The target is a bacterial HepT-like domain-containing protein.

Target sequence: MRVLGSILHDFYTCIENIFRKIAINIDDELPSDPTWHSILLNRMSLNIANIRKNVINEDLKEILYDYLRFRHIFRNVYGFKLNWDKMGHLVKSIESTHKTTNKQITEFLEFLEKMQ

Starting minibinder: MTEFERFIARMNARLDRLRAALEELKRSGGNPRYAEGLLDIVEALYIFNRTTKRDSRILNGEISPFEN

Every structure and outcome here is computed by a prediction model, and nobody has measured binding.

## I58->F

We begin in the binder's second helix, where I58 rests against target I7. With phenylalanine there, the mutant ranks about the same as the starting design. The ring keeps I7 and reaches target V3, but the extra reach brings no clear gain, so I58 stays.

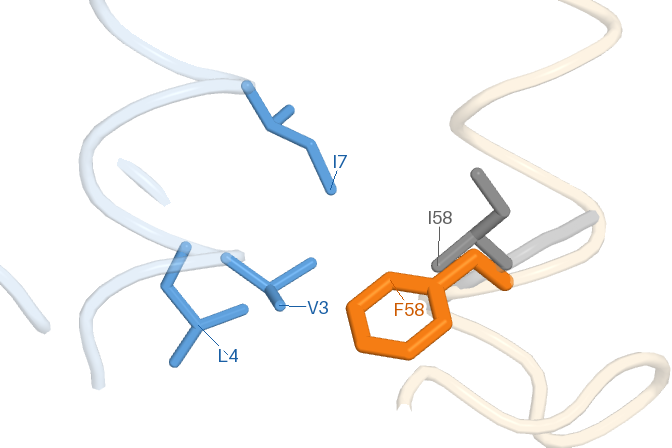
I58->F beside target V3, L4 and I7, with the old side chain gray, the new one orange and target residues blue. Here and below, any dashes link polar atoms that lie close in one sampled model; the text follows the consensus of the predictions, so the two can differ.

## N49->Q

Binder N49, also in helix 2, hydrogen-bonds to target H98 and N102. Lengthening it to glutamine gives a mutant that ranks worse. Q49 holds on to N102 but loses the bond to H98. The shorter amide probably has the right reach to serve both partners, and we keep it.

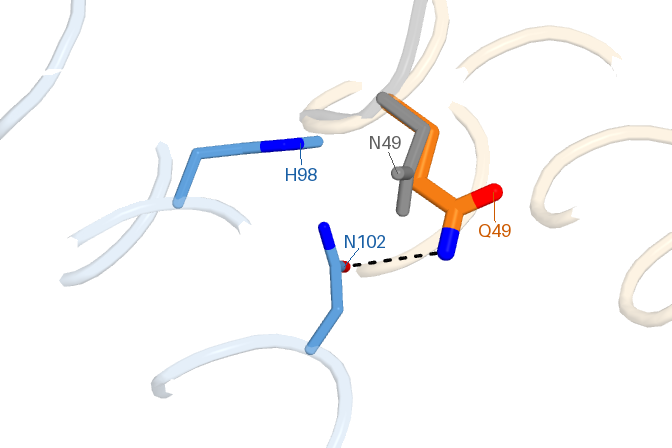
N49->Q with target H98 and N102.

## L18->E

Over in helix 1, binder L18 just grazes target E113. Glutamate here leaves the ranking about level. It puts like charges close together, and elsewhere the salt bridge from binder R33 to target D28 disappears, yet neither seems to cost much. Leucine remains.

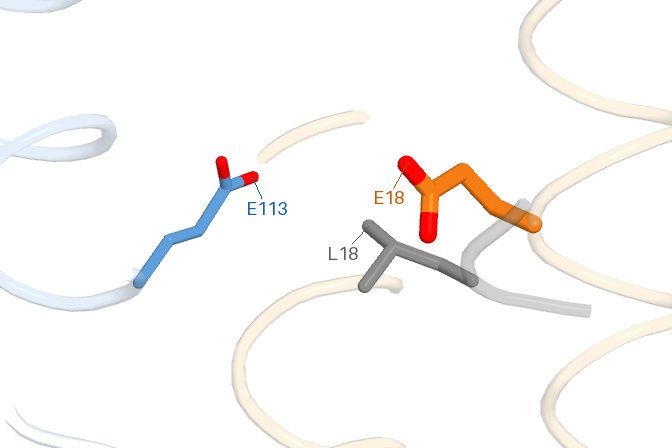
L18->E next to target E113.

## F48->V

Binder F48 in helix 2 sits among target F11, C14, I15, I18, H98 and T101. The valine mutant ranks far worse. V48 reaches only C14 and I18, and a new salt bridge from binder R14 to target E110 does not make up the difference. Most likely this largely hydrophobic pocket needs a big ring to fill it, so F48 is retained.

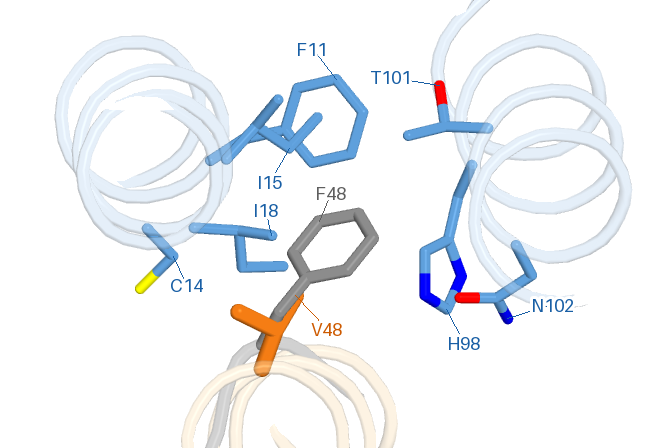
F48->V among target F11, C14, I15, I18, H98, T101 and N102.

## Y34->D

Binder Y34, early in helix 2, hydrogen-bonds to the backbone of target L112 and leans on Q116. Swapping in aspartate makes no real difference to the ranking. D34 loses the bond and only brushes Q116, which suggests that the tyrosine's contacts carry little weight. We stay with the starting design.

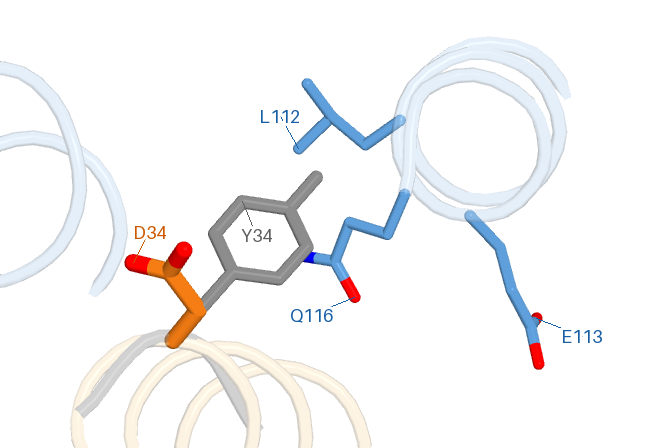
Y34->D near target L112, E113 and Q116.

## A21->R

Binder A21 in helix 1 has no consistent contact with the target. With arginine, the mutant ranks better and becomes the running best. R21 itself only skims target Q116, but salt bridges appear from binder R14 to target E110 and from binder R17 to target E113. The benefit may be indirect, with added positive charge settling this helix against an acidic stretch of the target.

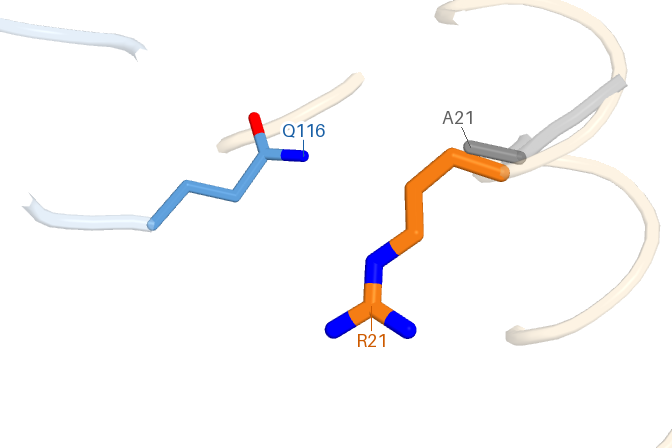
A21->R near target Q116.

## F66->Y

Now carrying R21, we move to the binder's tail loop, where F66 makes no lasting target contact. Tyrosine ranks on a par with the running best. It makes only glancing contact with target V3, apparently too little to matter, and is not kept.

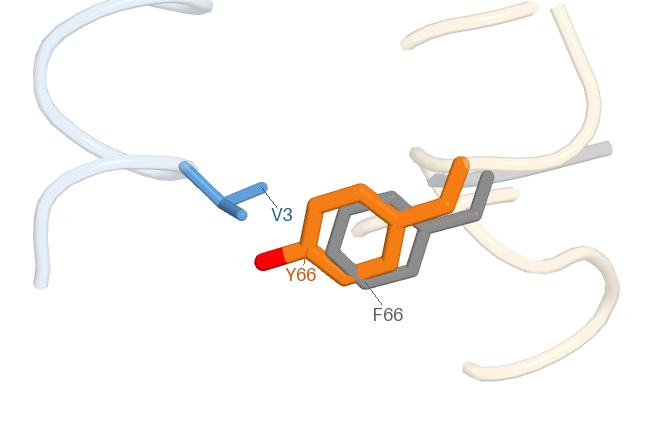
F66->Y near target V3.

## Y34->I

In the running best, binder Y34 bonds to the backbone of target L112 and lies against both L112 and Q116. The ranking holds steady with isoleucine. I34 keeps only the packing on Q116, so a hydrophobic side chain with no hydrogen bond seems to serve equally well. The change is set aside.

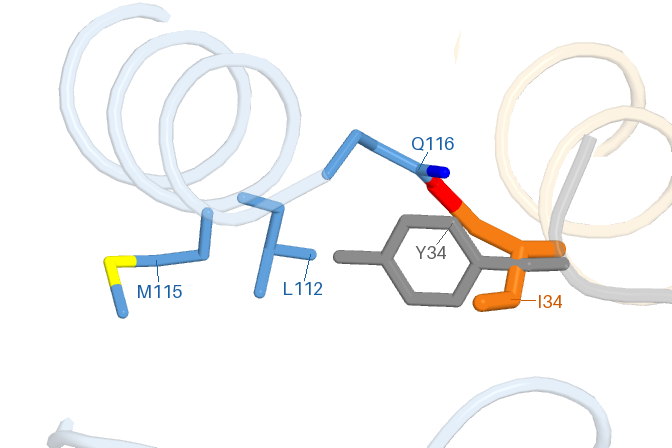
Y34->I with target L112, M115 and Q116.

## R21->K/Y34->R

This mutant changes binder R21, which skims target Q116, along with Y34, which contacts L112 and Q116. Together they rank about even with the running best. K21 has no stable contact, while R34 keeps the backbone bond to L112 without the packing. Lysine preserves the positive charge at 21, which may be what counts, though the pair cannot establish that. Neither change is adopted.

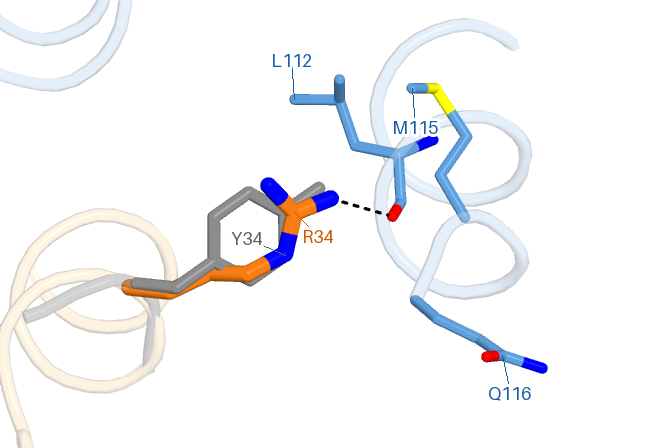
Y34->R with target L112, M115 and Q116.

## T51->L

Binder T51 in helix 2 nestles against target C14. Leucine ranks much the same. Although larger and more hydrophobic, it hardly meets C14, and binder F48 loses touch with target T101. Added bulk seems to find nothing to fill here, so threonine stays.

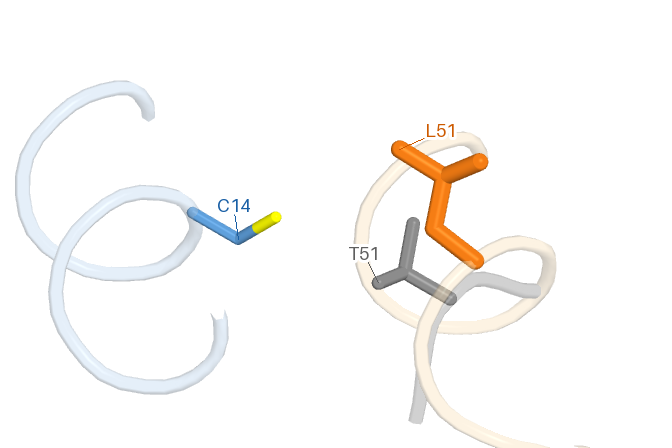
T51->L beside target C14.

## D40->W

Binder D40 in helix 2 lies against target K21 and N25, with a salt bridge to the first and a hydrogen bond to the second. Replacing it with tryptophan leaves the ranking essentially unchanged. W40 only brushes those residues, and the bridge from binder R17 to target E113 goes too. Such polar links may be worth little because water competes for them. We keep D40.

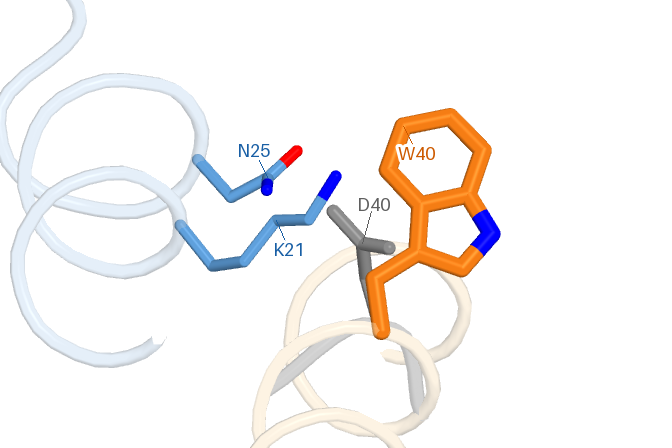
D40->W facing target K21 and N25.

## I58->V

We return to binder I58 and its contact with target I7. The valine mutant ranks level with the running best. V58 still meets I7, although the distant bridge from binder R33 to target D28 drops out. Both smaller and larger hydrophobic residues appear acceptable here, and isoleucine remains.

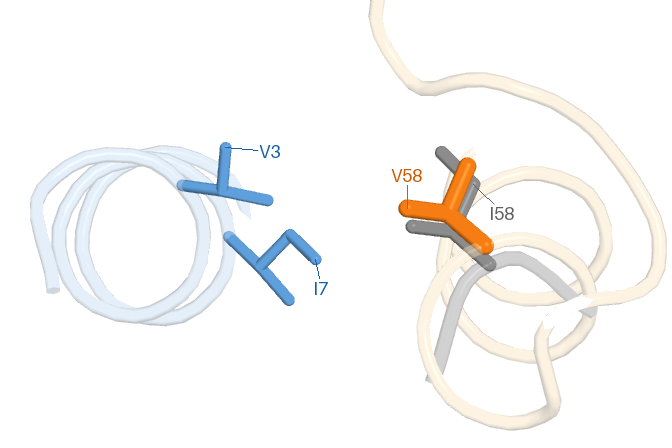
I58->V with target V3 and I7.

## A44->M/F48->I

Binder A44 touches target I18, one helical turn from F48 in its pocket around target F11, I15 and H98. With methionine and isoleucine in their places, the mutant ranks worse and is dropped. M44 spreads across target N17, I18 and K21, but I48 reaches only C14 and I18, and binder L45, T51 and T52 each lose packing. The resemblance to F48->V points toward the missing ring, although we cannot separate out the methionine's part.

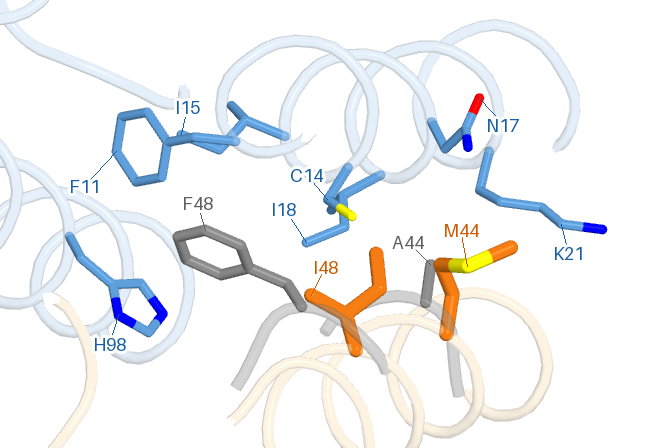
A44->M/F48->I among target F11, C14, I15, N17, I18, K21 and H98.

## Y34->N

Here asparagine replaces binder Y34, with its contacts to target L112 and Q116. The ranking shows no clear shift. N34 trades those contacts for a backbone hydrogen bond with Q116. This spot by the end of the target chain looks tolerant of very different chemistry, and the running best stands.

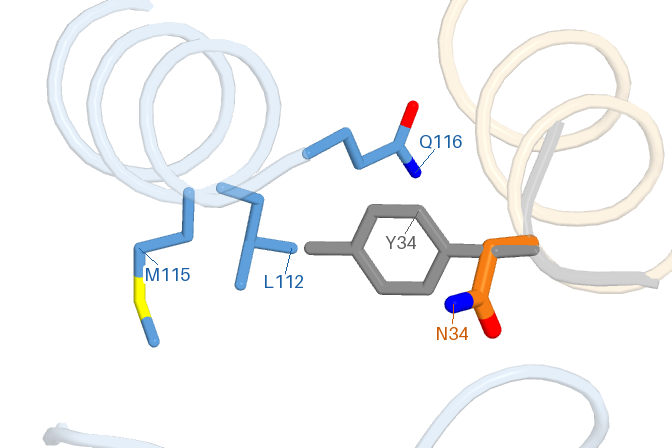
Y34->N with target L112, M115 and Q116.

## Y34->L/D55->F

This mutant alters both ends of helix 2: binder Y34, against target L112 and Q116, and binder D55, which touches target I7 and sits close to the like-charged D10. It ranks better, and both changes enter the running best. L34 keeps only Q116. F55 lies across target I7, D10 and F11, and binder T52 now meets F11 too.

Replacing a repulsive charge with a ring that covers hydrophobic surface is a plausible explanation, especially as earlier changes at 34 made little difference. Still, neither change is tested alone.

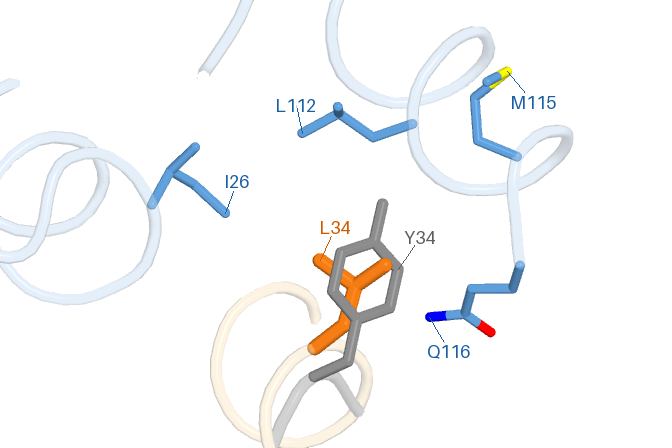
Y34->L near target I26, L112, M115 and Q116.

## I41->V/F55->R

Binder I41, midway along helix 2, fits against target K21, I22, I26 and L109, while F55 covers I7, D10 and F11. Valine and arginine together rank worse. V41 no longer reaches I26. R55 keeps I7 and D10 and bonds to the D10 backbone, but gives up F11, and binder F48, T51 and L59 also shed contacts. Thinner hydrophobic packing is the likely cause, though either change could be responsible. I41 and F55 stay.

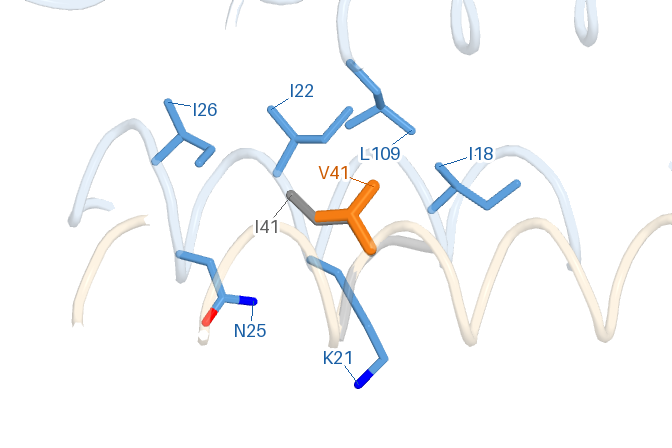
I41->V among target I18, K21, I22, N25, I26 and L109.

## L38->Y

Binder L38 in helix 2 rests on target L112, E113 and Q116. Tyrosine ranks better, giving us a new running best. Y38 keeps L112 and trades the others for I26, so the ring may profit from spanning hydrophobic residues on separate target helices.

The contacts of helix 1 shift as well. Binder E3 gains a salt bridge to target K99, and F4 packs against E95 and H98, while binder R14 and R17 lose their bridges to E113. Some of the gain could come from this rearrangement.

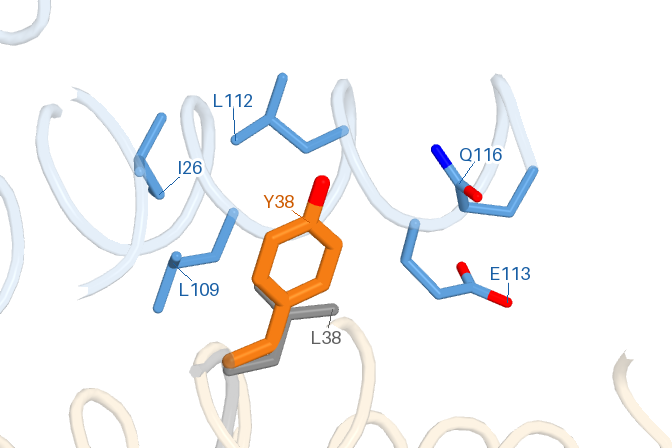
L38->Y among target I26, L109, L112, E113 and Q116.

## A44->V

With Y38 in place, binder A44 touches target I18 and K21. Valine ranks about the same. It adds target N17, but binder D40 loses its hold on K21 and N25. Gain and loss may cancel, or both may be minor, and we keep alanine.

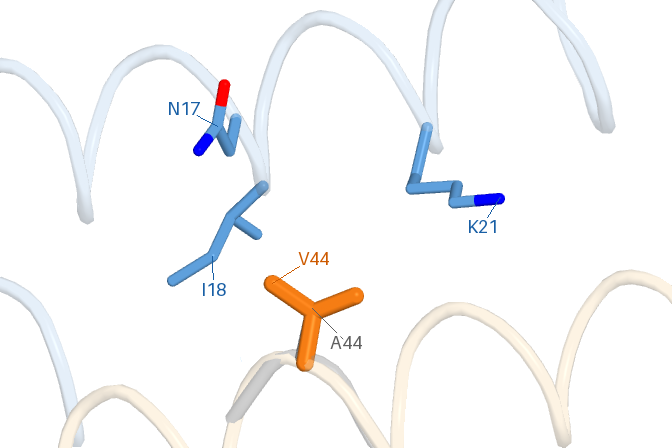
A44->V with target N17, I18 and K21.

## F7->A

Binder F7 in helix 1 now lies against target H98, K99, N102 and K103. Cut back to alanine, the mutant ranks far worse. A7 makes no sustained contact, and its neighbors suffer too: binder E3 and F4 lose target K99, and I8 loses H98. New packing from binder Y38 onto target L109 and E113 does not compensate. The ring probably anchors this end of the helix, covering the histidine and the lysines' nonpolar stems, so F7 stays.

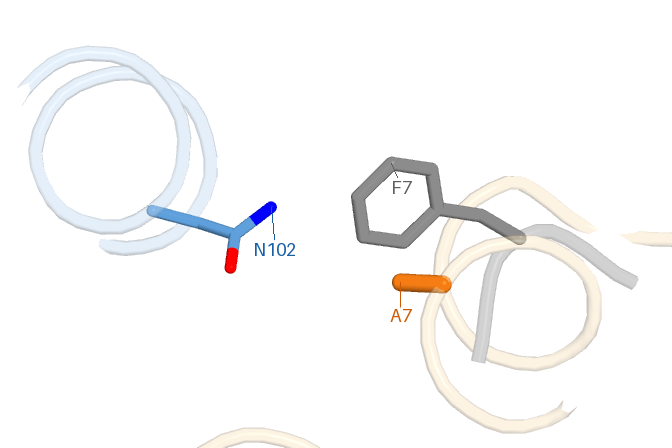
F7->A near target N102, with the old binder laid onto the new pose.

## What the predictions favor

The best design overall carries A21->R/Y34->L/L38->Y/D55->F. It ranks far better than the start, and its interface is predicted with confidence.

Final sequence: MTEFERFIARMNARLDRLRARLEELKRSGGNPRLAEGYLDIVEALYIFNRTTKRFSRILNGEISPFEN

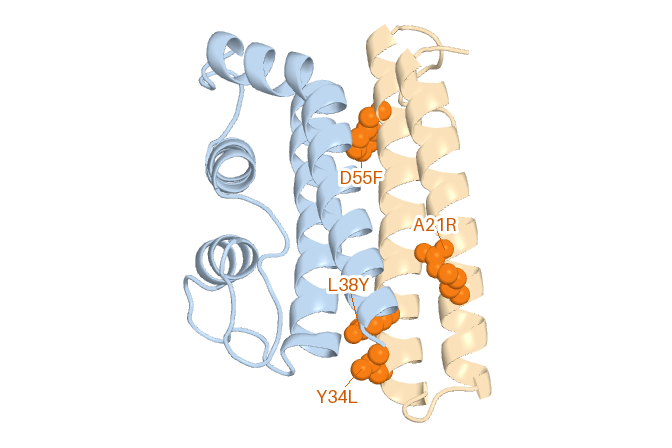
The whole final complex, with the target pale blue, the binder pale orange and side chains that differ from the start as orange spheres.

The predictions favor large aromatic anchors on both binder helices: F48 in the pocket around target F11, I15, I18 and H98, and F7 against target H98 through K103. Between them, the short amide of binder N49 is preferred to glutamine for linking H98 and N102.

They also favor tyrosine at binder 38, across target I26 and L112, and arginine at 21, near the target's acidic end. Binder F55 over target I7 and F11, and I41 against I22, I26 and L109, look worth keeping, though that evidence comes from paired changes.

Binder positions 18, 34, 40, 44, 51, 58 and 66 tolerate the single changes tried, and a lost peripheral salt bridge often costs little. What the predictions warn against is shrinking the aromatic anchors, lengthening N49 and, less certainly, thinning the hydrophobic packing at 41 and 55.